User: The target is a phosphotyrosine protein phosphatase I domain-containing protein from Bacillaceae: MTQNEIYFLSPSHQRSLMAEGWAQIMNVSGWKFDSGGWSDTETSPFSIEAMKELCIDISEKQKKRADAKKLEEASVIIAIHDFEEDFDFEIPSHCQNKVVHWNLPNPQKRAKTPIEEWVFYQELCDSLALKVKSLKDVLNTMT

The starting minibinder has 77 residues: SEEMRAQAQDLGRRFKKRIPTQRMQRREYLGGIYSPEEVERRFENNVEEKLEQMEERLLKAYGDPLAYEIFLEAFNA

Where do they meet?

Advisor: Two binder helices lie against a mostly helical site. The target offers a hydrophobic patch of Ile115, Trp118 and Val119, bordered by acidic Glu53, Glu116, Glu123 and Asp126, and a second patch around Trp22 and Met26. All structures and outcomes here are computed, with no experimental confirmation.

User: What does M54F do in the second helix?

Advisor: It ranks better and becomes the parent sequence, the baseline for further substitutions. Met54 rests on target Ile115 and Trp118, whereas Phe54 meets Trp118 and Val119. An aromatic ring probably suits this hydrophobic surface, even though binder Phe15 loses its contacts there.

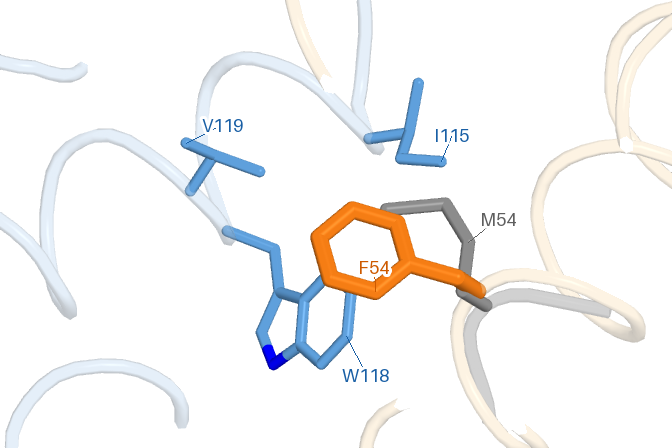
M54F beside target Ile115, Trp118 and Val119, with the old side chain gray, the new one orange and target residues blue. Only one of the repeated predictions is pictured each time, with dashes for its possible hydrogen bonds; the text counts only contacts that most of the models share.

User: And Q7E, in the first helix?

Advisor: This candidate outperforms the parent sequence in silico and is carried forward. Glu7 keeps the hydrogen bond to target Thr113 and also packs against it. That closer fit may explain the gain, despite a lost salt bridge between binder Arg57 and target Glu49.

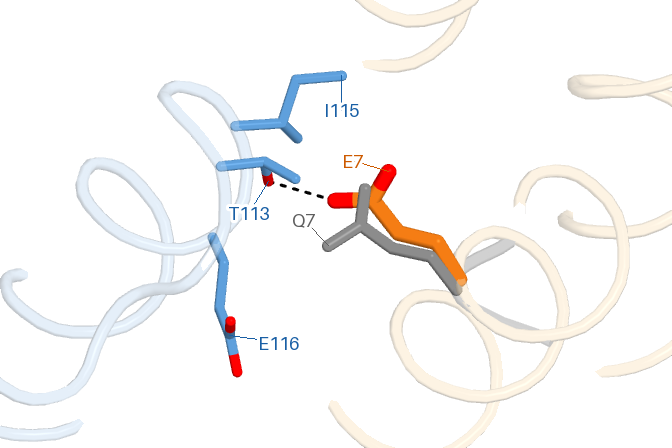
Q7E near target Thr113, Ile115 and Glu116.

User: What about E7R/F54E?

Advisor: It ranks far worse, and the binder cannot be placed reliably. Putting a charge where Phe54 meets target Trp118 and Val119 is plausibly costly, but the two substitutions cannot be judged separately.

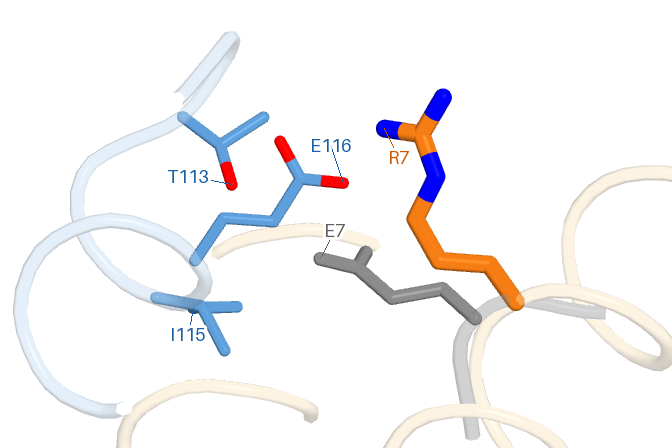
E7R with target Thr113, Ile115 and Glu116.

User: How does K50A/Q53R fare?

Advisor: It underperforms by a wide margin in silico. In the binder's second helix, Lys50 pairs with target Glu53 and contacts Trp118 and Gln122, while alanine only grazes Trp118. Binder Arg53 stays on Trp118 and picks up a salt bridge to target Glu53, yet three hydrogen bonds from the first helix disappear. Either substitution could be responsible.

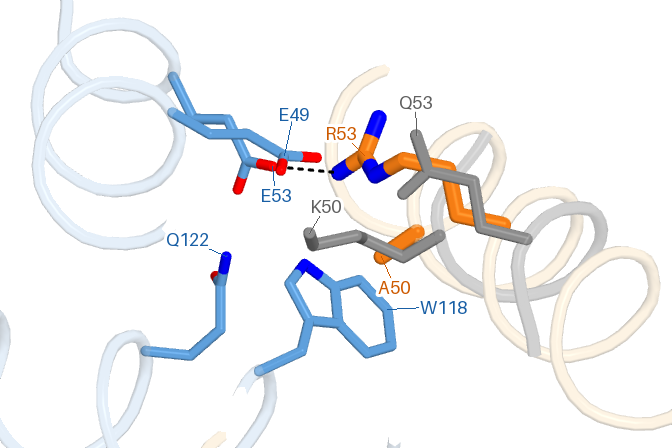
K50A/Q53R among target Glu49, Glu53, Trp118 and Gln122.

User: What happens with Y29M?

Advisor: The candidate ranks worse. Tyr29, late in the first helix, spans target Trp22 and Met26, but methionine reaches only Trp22. Binder Leu30 also leaves target Cys55, so the broad ring may help seat this end of the helix.

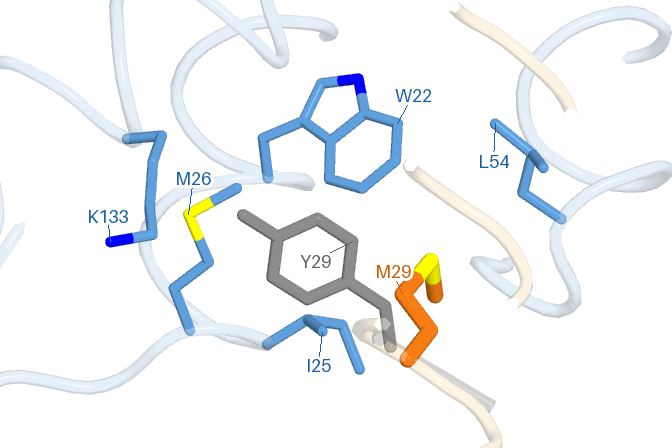
Y29M near target Trp22, Met26 and Leu54.

User: And N46R?

Advisor: It underperforms the parent sequence in silico. Arg46, in the second helix, lies against target Glu53, which asparagine hardly reaches. However, binder Arg26 and Leu30 lose their packing with target Leu54 and Cys55, suggesting that the longer side chain unsettles its neighbours.

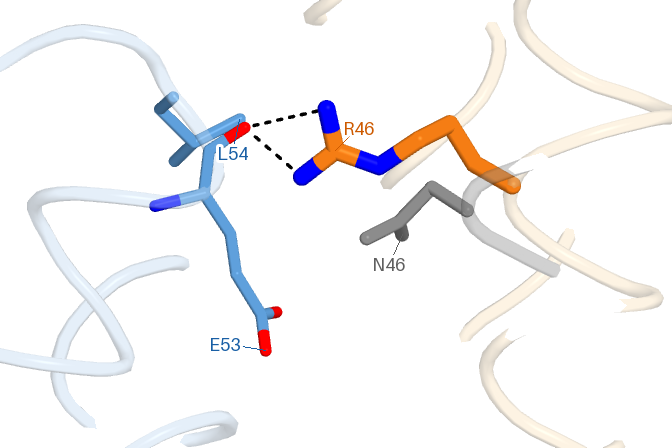
N46R beside target Glu53 and Leu54.

User: What does R14P/K50I give?

Advisor: A far worse ranking, with no dependable model of the complex. The substitutions remove the binder charges that pair with target Glu116, Glu123 and Glu53, and proline may also distort the first helix. Their separate costs are unknown.

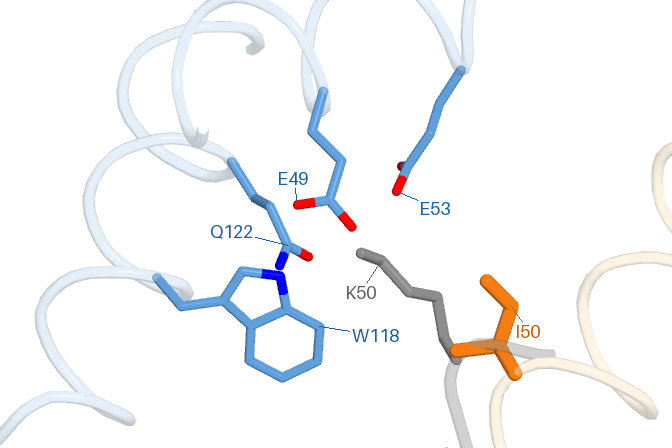
K50I laid onto the parent sequence's pose, with target Glu49, Glu53, Trp118 and Gln122.

User: How about L58P?

Advisor: It ranks far worse, and the binder's placement becomes uncertain. Leu58 normally sits against target Ile115. Proline offers less hydrophobic surface and cannot donate a backbone hydrogen bond, so it probably disrupts both that contact and the second helix.

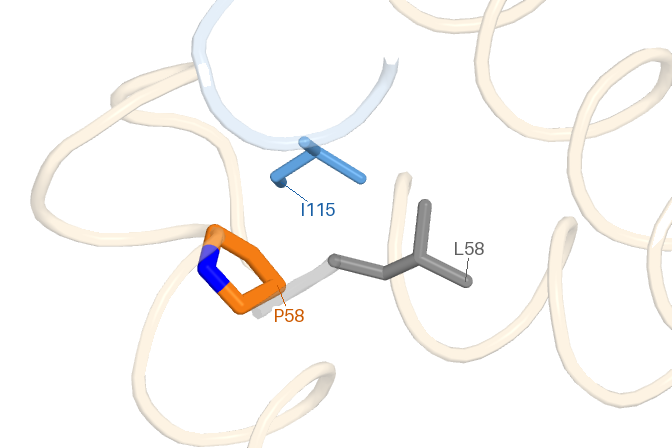
L58P next to target Ile115.

User: What comes of Q25L/A61L?

Advisor: This pair ranks better and becomes the parent sequence. Binder Gln25 and Ala61 scarcely reach the target, whereas Leu25 meets target Trp22 and Ala129, and Leu61 meets Thr113 and Ile115. Added nonpolar packing at both ends of the interface is the likely reason, though neither leucine can be credited alone.

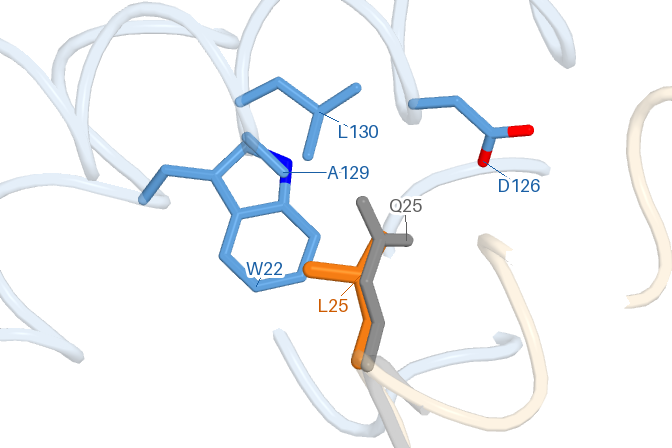
Q25L among target Trp22, Asp126, Ala129 and Leu130.

User: And F54R?

Advisor: In silico, it underperforms heavily. Arg54 still lies on target Trp118 and adds a hydrogen bond to Gln122, but gives up Val119. Binder Arg14 also loses its salt bridge to target Glu116. The new polar contact seems a poor exchange for a ring on the hydrophobic patch.

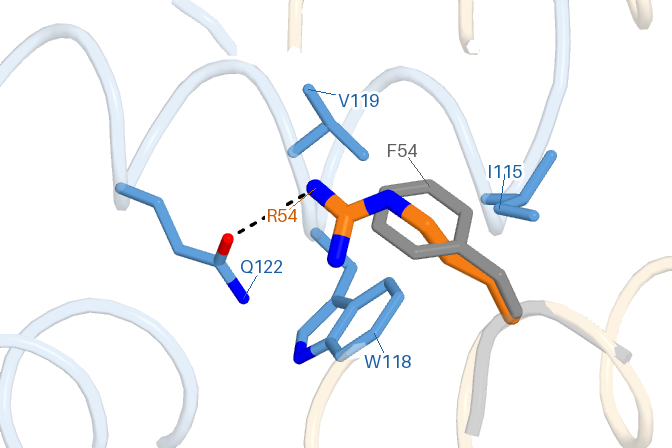
F54R with target Ile115, Trp118, Val119 and Gln122.

User: How does R18K compare?

Advisor: It ranks worse. From the first helix, Arg18 hydrogen-bonds to target Gln122, lies along Gln122 and Glu123, and forms a salt bridge with Asp126. Lysine retains only the Glu123 packing. Since the charge is unchanged, arginine's reach and branched hydrogen-bonding group probably matter.

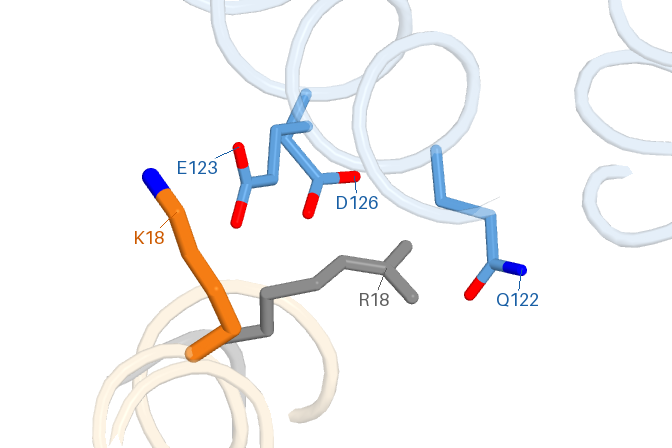
R18K beside target Gln122, Glu123 and Asp126.

User: What about M24F/F54W?

Advisor: The candidate ranks far worse. Binder Phe24 settles on target Leu130, which methionine only brushes, and Trp54 adds target Ile115 to Trp118 and Val119. Although binder Glu7 loses its packing with target Thr113, the contacts do not explain so large a drop, and neither substitution is isolated.

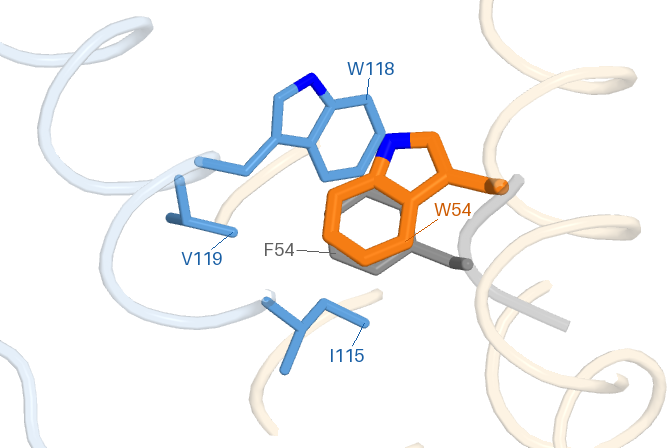
F54W against target Ile115, Trp118 and Val119.

User: What does R57L do?

Advisor: It ranks about the same, so the parent sequence stays. Both side chains rest on target Ile115 and Trp118 from the second helix, which suggests that arginine's charge contributes little here.

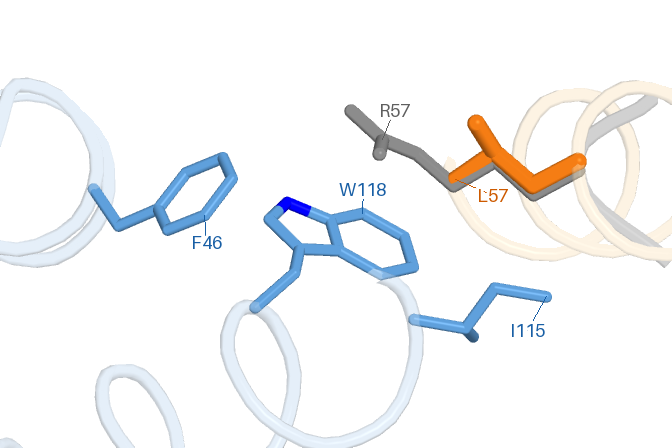
R57L near target Phe46, Ile115 and Trp118.

User: And Y34V?

Advisor: The ranking is essentially unchanged, and Tyr34 is retained. This binder loop residue only skims target Cys55, and valine makes no consistent contact, so there is apparently little to lose.

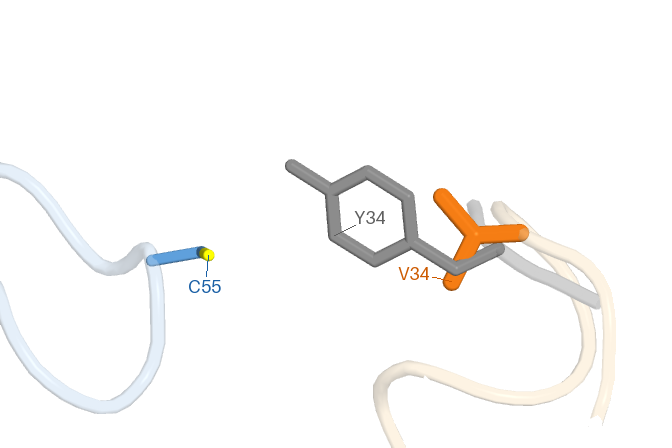
Y34V near target Cys55.

User: How does E7L/R14Y fare?

Advisor: It underperforms sharply in silico. Binder Leu7 trades target Thr113 for packing against Glu116. Binder Tyr14 touches target Val119 and Glu123 and hydrogen-bonds to the latter's backbone, but arginine's salt bridges to Glu116 and Glu123 are gone. Binder Leu61 also slips off target Ile115.

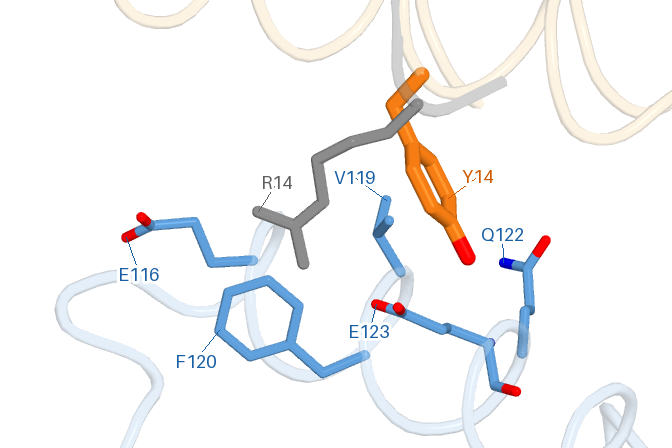
R14Y among target Glu116, Val119, Phe120 and Glu123.

User: And E7L alone?

Advisor: It ranks about level with the parent sequence and is not adopted. Leu7 again meets target Glu116, while binder Arg14 loses that salt bridge, keeps the one to Glu123 and gains packing with Phe120. Position 7 therefore seems to need neither a charge nor a hydrogen bond. The pair's drop points to R14Y, alone or in combination with Leu7.

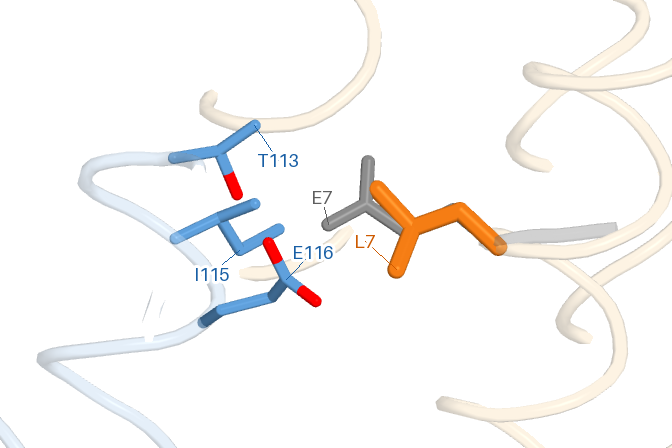
E7L beside target Thr113, Ile115 and Glu116.

User: What happens with R57E?

Advisor: The ranking hardly moves, and Arg57 stays. Glu57 keeps contact with target Ile115 but loses Trp118. With positive, neutral and negative side chains ranking alike, this position appears tolerant.

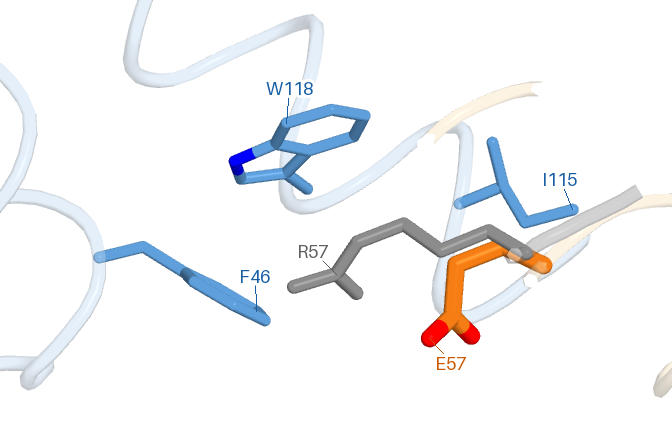
R57E near target Phe46, Ile115 and Trp118.

User: Which candidate ranks best overall?

Advisor: The one carrying Q7E/Q25L/M54F/A61L, which ranks far better than the start and has a confidently predicted interface: SEEMRAEAQDLGRRFKKRIPTQRMLRREYLGGIYSPEEVERRFENNVEEKLEQFEERLLKLYGDPLAYEIFLEAFNA

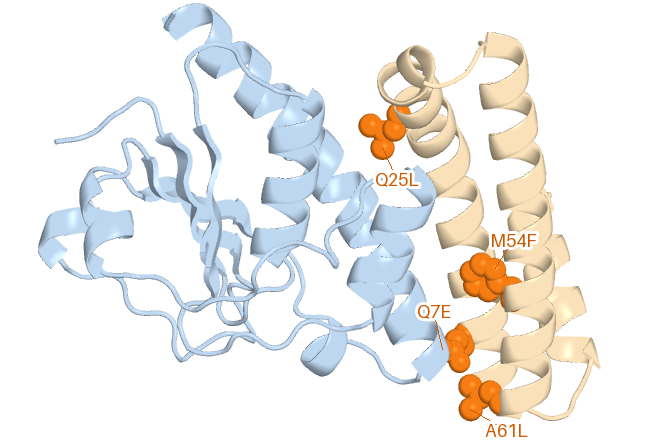
The whole final complex, with the target pale blue, the binder pale orange and the Q7E/Q25L/M54F/A61L side chains as orange spheres.

User: What does this target want from a binder?

Advisor: The predictions favor nonpolar cover for target Ile115, Trp118 and Val119, with phenylalanine at binder position 54, supported by Leu11 and Leu58. They also favor leucines at 25 and 61, taken together, and Tyr29 across target Trp22 and Met26.

Along the acidic border, the preferred design keeps binder Arg14 facing target Glu116 and Glu123, Arg18 facing Gln122 and Asp126, and Lys50 facing Glu53. The evidence is most direct for Arg18, since the other two change only in paired substitutions. Binder position 7 accepts glutamate or leucine, and positions 34 and 57 tolerate the replacements tried.

The predictions argue against proline in the helices, a charge at 54, lysine at 18, methionine at 29, arginine at 46 and the bulky M24F/F54W pair, whose extra contacts come with a much lower ranking.